A tyrosine on one of the target's helices is the landmark of this site, and the starting antibody gathers its heavy-chain loops around it. The target is a bacterial Hpt protein, and the binder is an antibody Fv.

Target sequence: MMKLPLIDWEKCVELVSGNKDLAKNLLDLFFHHLPLSHNDITSAYDKKDFKRLSDQLHKLYGACCYCAVPTLTQAINQLSEAIKTKQDMMLEKLFQNLNQEIEAVKREYGKWSEEVL

Starting design: VH: EVKLVESGGGLVKPGGSLKLSCAASGFDIEYSIMSWVRQTPEKRLEWVATIIALYDVTYSLDSVKGRFTFFRDNARNTLYLQMSSLRSEDTAMYFCSRRDGLSGFDYWGQGTLVTVSS VL: DVLMTQTPLSLPVGLGDQASISCRSSQSLQGSDGKNYLEWYLQKPGQSPKLLIYKASKRFSGVPDRFSGSGSGTDFTLKISRVEAEDLGVYYCFQGHGTPSTFGGGTKLEIK

All structures and binding outcomes here are predictions, with no experimental measurement behind them. Numbering runs sequentially along each chain. Binder residues are marked heavy or light, while unmarked residues, such as that tyrosine, Y66, belong to the target. Each design is built from the running best and compared with it.

## Design 1

What comes of heavy A53->S + heavy Y55->R + heavy G101->A + heavy L102->F? In CDR-H2, heavy A53 grazes Y66 and heavy Y55 rests against L29, H33 and Y66. In CDR-H3, heavy G101 skims E14, L15 and V16, while heavy L102 meets K11, E14 and L15.

Result: Predicted binding is greatly reduced, and no reliable pose emerges. Putting a charge against a largely nonpolar patch may contribute, but the replacements cannot be separated.

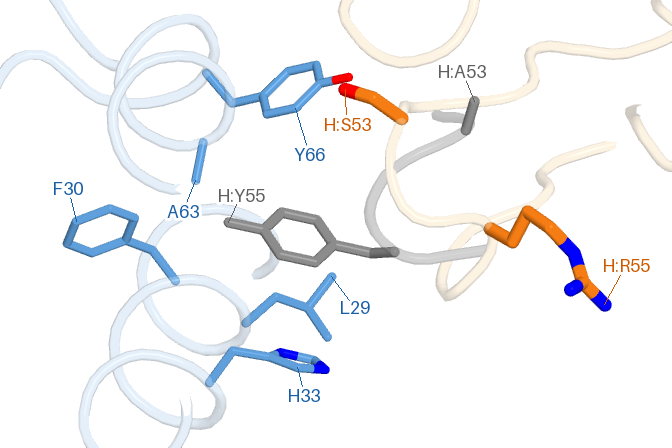
Heavy Y55->R + heavy A53->S, overlaid on the starting pose near L29, H33 and Y66, with old side chains gray, new ones orange and target residues blue. Throughout, dashed lines are the polar contacts of just the one model drawn; the text follows the consensus of the predictions, so the two can differ.

## Design 2

How does heavy L102->N + light G96->Y fare? The leucine lies against K11, E14 and L15, and the CDR-L3 glycine brushes V16, S17 and N19.

Result: Predicted binding is sharply reduced, leaving the pose uncertain. A rigid ring may not fit where glycine sits, though the lost leucine could also matter.

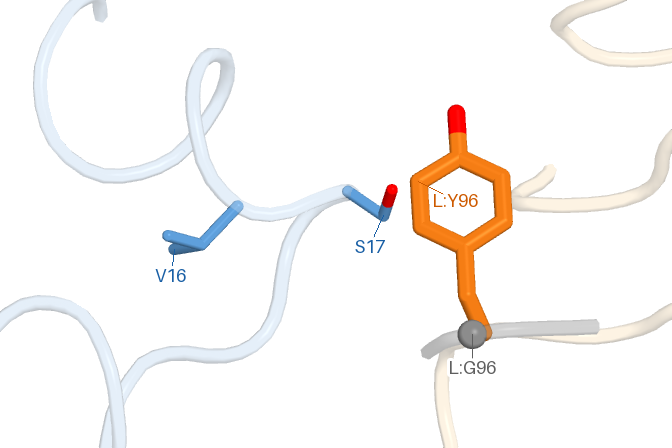
Light G96->Y, overlaid on the starting pose beside V16 and S17.

## Design 3

What does heavy Y55->N do alone? The tyrosine spans L29, H33 and Y66.

Result: Predicted binding is reduced. Asparagine only just reaches L29, and neighboring heavy L54 loses Y66. A short polar side chain probably cannot cover this patch as the ring does.

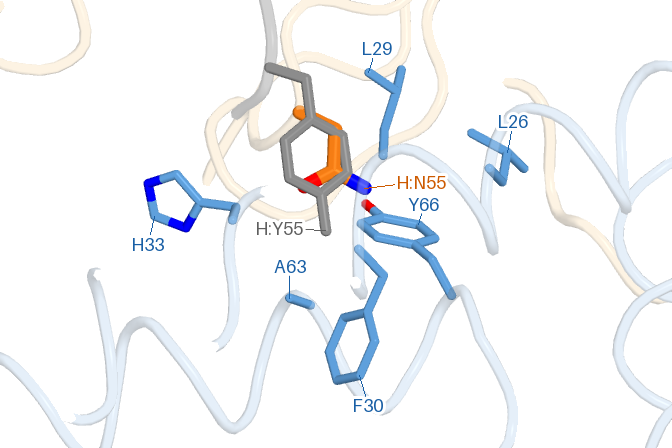
Heavy Y55->N among L29, H33 and Y66.

## Design 4

What follows from heavy Y31->F + light D33->N? The CDR-H1 tyrosine lies along H58, K59 and G62, and the CDR-L1 aspartate grazes E10.

Result: Predicted binding is improved, and this becomes the running best. The contacts stay the same, so they do not explain the gain. Shedding a hydroxyl or removing a negative charge near E10 could each help.

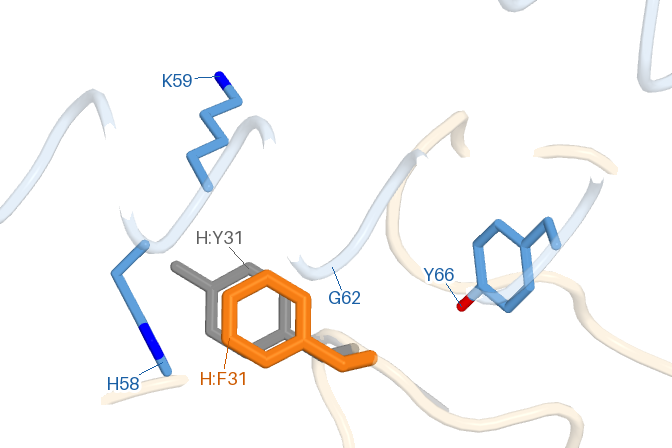
Heavy Y31->F beside H58, K59 and G62.

## Design 5

What about heavy E30->Y + heavy Y55->M + light S32->Y + light Y37->V? Heavy E30 makes a backbone hydrogen bond to Y66, and heavy Y55 covers L29, H33 and Y66. Light S32 brushes K20, while light Y37 leans on S17 and G18.

Result: Predicted binding is greatly reduced, with no dependable pose. Removing interface rings from both chains is a plausible cause, although the added tyrosines may also interfere.

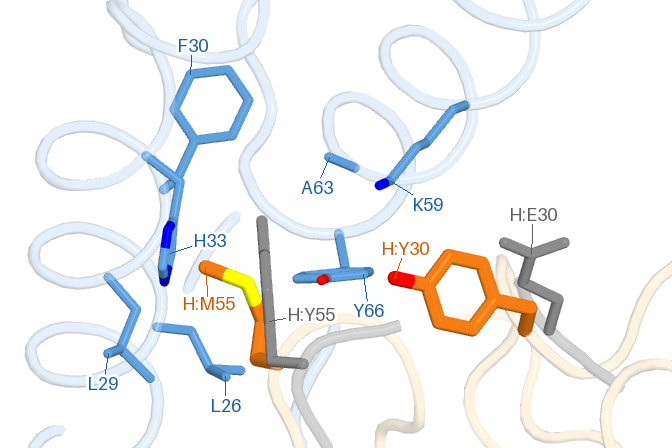
Heavy Y55->M + heavy E30->Y, with L29, H33, K59 and Y66.

## Design 6

Where does light H97->F lead? This CDR-L3 histidine sits against G18 and makes hydrogen bonds involving backbone atoms along the target's S17–N19 loop.

Result: With predicted binding improved, the replacement joins the running best. Phenylalanine keeps the G18 contact without the hydrogen bonds. A nonpolar ring may suit the exposed backbone of glycine, and it costs less to withdraw from water than histidine.

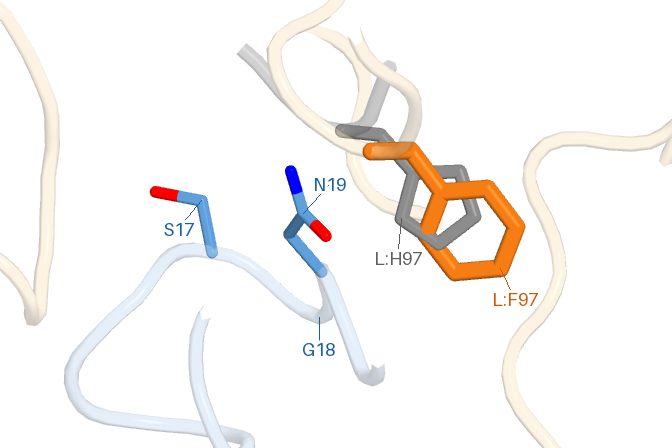
Light H97->F beside S17, G18 and N19.

## Design 7

How does heavy L54->I + heavy R99->S + light K35->R + light G96->M compare? Heavy L54 contacts A63 and Y66, and heavy R99 hydrogen-bonds to S17. Light K35 forms a salt bridge with E14, and light G96 skims V16, S17 and N19.

Result: Predicted binding is reduced. Isoleucine loses A63, serine has no lasting contact, and heavy Y55 leaves Y66. Arginine keeps the salt bridge, methionine grazes S17 and N19, and light Y37 gains a hydrogen bond to E14. The heavy-chain losses seem the likelier cause.

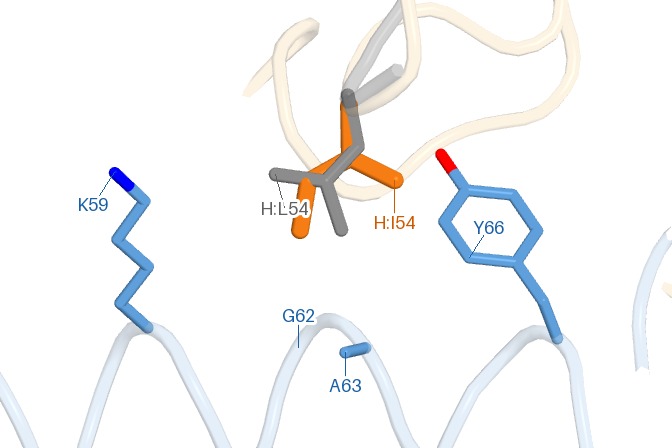
Heavy L54->I near A63 and Y66.

## Design 8

What is the effect of heavy L102->R + light G96->M? Leucine rests on K11, E14 and L15, while glycine lightly touches V16, S17 and N19.

Result: Predicted binding is essentially unchanged, so the running best stays. Arginine brings a like charge near K11, methionine adds a faint touch on L22, and light Y37 again bonds to E14. Gains and losses may cancel, but neither original residue appears indispensable.

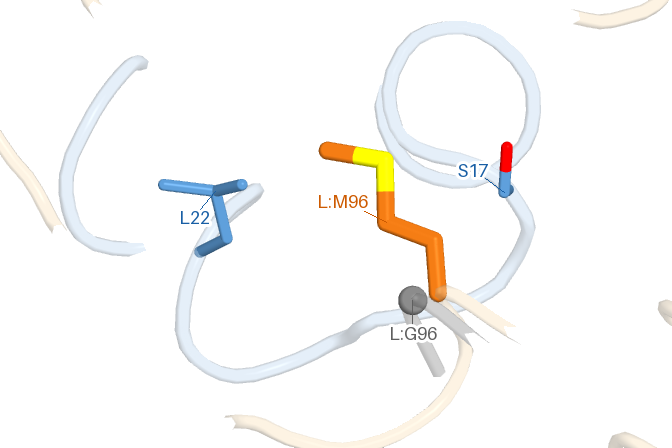
Light G96->M with S17 and L22.

## Design 9

What happens with heavy F31->L + heavy S103->R + light N33->V + light G96->K? Heavy F31 lies on H58, K59 and G62, and heavy S103 has no stable contact. Light N33 grazes E10 and E14, and light G96 brushes V16, S17 and N19.

Result: No trustworthy pose is found, and predicted binding is much reduced. The missing ring or the added charges could be responsible.

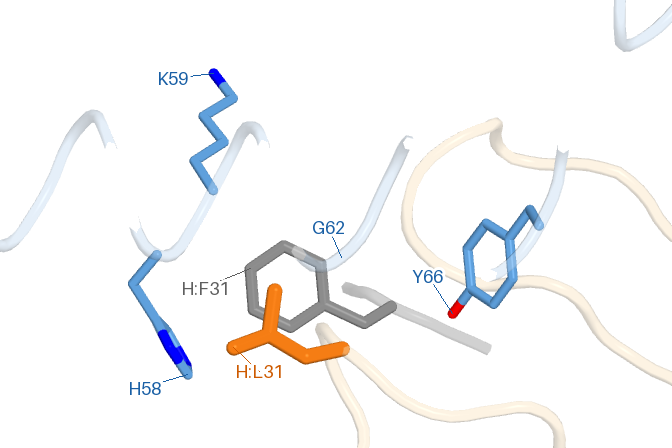
Heavy F31->L beside H58, K59 and G62.

## Design 10

How does heavy V57->G + light G96->R turn out? The CDR-H2 valine touches L29, and the glycine sits at the edge of V16, S17 and N19.

Result: Predicted binding is greatly reduced, again without a settled pose. Glycine offers L29 no side chain, and arginine may be hard to accommodate at light 96. Since methionine is tolerated there in design 8, size alone is an unlikely explanation.

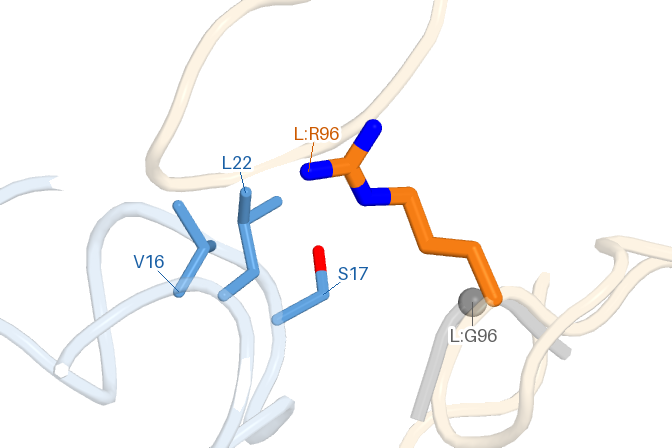
Light G96->R near V16, S17 and L22.

## Design 11

What does heavy I33->V + heavy Y59->R bring? Isoleucine contacts Y66, while tyrosine rests on L22 and hydrogen-bonds to N25.

Result: Predicted binding is sharply reduced. Valine still meets Y66 and arginine still meets L22, but the N25 bond disappears. Poorer nonpolar coverage may contribute, though the contacts hardly explain so large a drop.

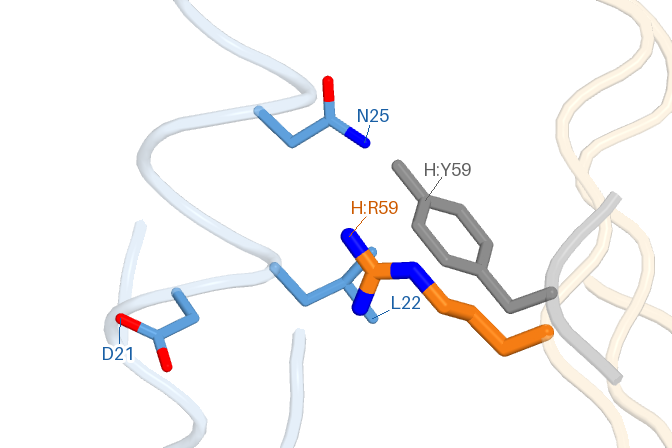
Heavy Y59->R beside D21, L22 and N25.

## Design 12

What comes of heavy S32->D + heavy A53->Y + heavy V57->I + light S32->A? Heavy S32 makes a backbone hydrogen bond to Y66, which heavy A53 grazes. Heavy V57 contacts L29, and light S32 now hydrogen-bonds to K20.

Result: Predicted binding is greatly reduced. Aspartate keeps the backbone bond, isoleucine keeps L29, and heavy Y55 gains L26. The new tyrosine finds no stable partner, and alanine loses K20. That loss, or charge and bulk near Y66, may account for the decline.

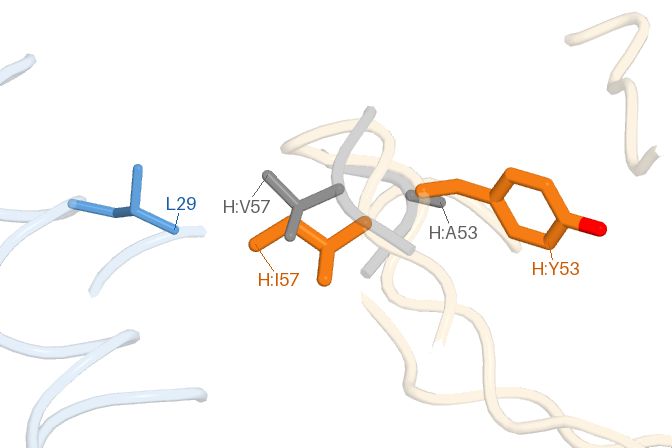
Heavy V57->I + heavy A53->Y, with L29.

## Design 13

What does light E39->H do by itself? This glutamate only brushes S17.

Result: Predicted binding is reduced. Histidine brushes S17 too, but heavy R99 loses its hydrogen bond there. The glutamate may hold that arginine in position, supporting the interface indirectly.

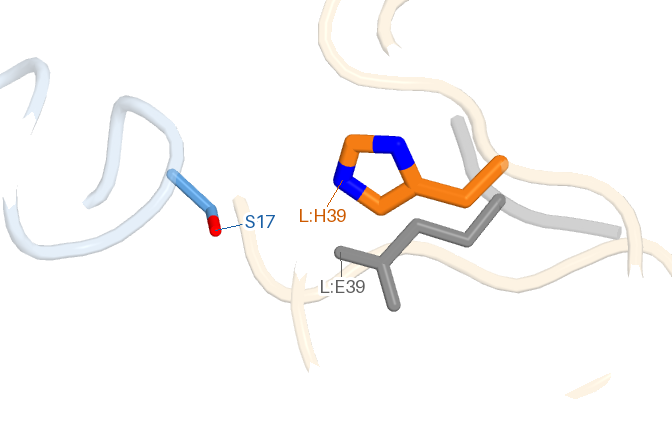
Light E39->H near S17.

## Design 14

How does heavy D28->M + heavy I33->F + heavy R99->K + light K58->N fare? Heavy I33 contacts Y66 and heavy R99 bonds to S17, while heavy D28 and light K58 have no lasting target contact.

Result: Predicted binding is improved, and all these replacements are carried forward. Phenylalanine reaches L15, V16 and L26 as well as Y66. Methionine meets H58, lysine keeps the S17 bond, and the new asparagine stays clear of the target.

Heavy F31 trades K59 for Y61 and C65, and light N33 bonds to E14. Heavy Y55 loses Y66, and heavy Y59 loses its N25 bond. Fuller filling of the nonpolar pocket is a plausible reason for the gain, though no replacement is tested alone.

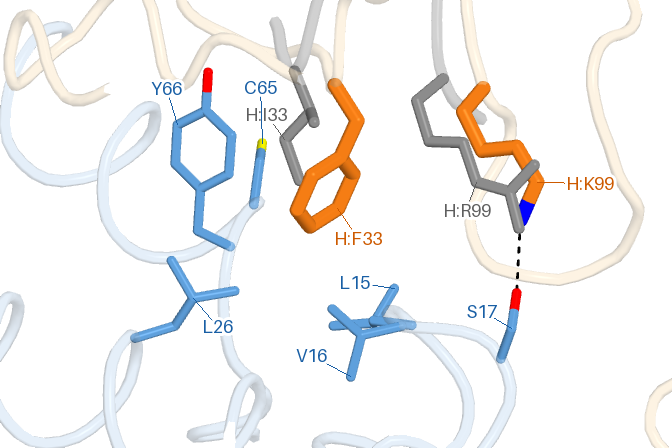
Heavy I33->F + heavy R99->K among L15, V16, S17, L26 and Y66.

## What the predictions favor

Design 14, which includes the replacements from designs 4 and 6, is the overall best. Its modelled interface is confident, and predicted binding is greatly improved over the start.

Final design: VH: EVKLVESGGGLVKPGGSLKLSCAASGFMIEFSFMSWVRQTPEKRLEWVATIIALYDVTYSLDSVKGRFTFFRDNARNTLYLQMSSLRSEDTAMYFCSRKDGLSGFDYWGQGTLVTVSS VL: DVLMTQTPLSLPVGLGDQASISCRSSQSLQGSNGKNYLEWYLQKPGQSPKLLIYKASNRFSGVPDRFSGSGSGTDFTLKISRVEAEDLGVYYCFQGFGTPSTFGGGTKLEIK

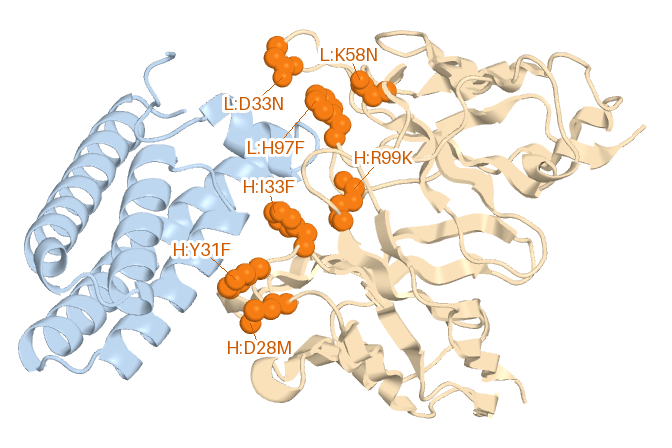
The final complex, with the target pale blue, the binder pale orange and side chains that differ from the start as orange spheres.

The predictions favor nonpolar coverage of the target's helices. Heavy F33, I52 and L54 surround Y66, supported by backbone hydrogen bonds from heavy E30 and S32. Heavy F31 supplies a ring near H58 and G62, heavy Y55 and V57 cover L29, and heavy Y59 covers L22.

Around E14 and S17, they favor polar partners: light K35 and K55 for salt bridges to E14, and a long basic side chain at heavy 99 for S17, with light E39 retained. Beside G18, phenylalanine at light 97 is preferred to histidine.

Avoid a short polar residue at heavy 55 and histidine at light 39, each of which reduces predicted binding alone. Tyrosine or a positive charge at light 96, and arginine at heavy 55 or 59, also look unfavorable, though that evidence comes only from combined replacements.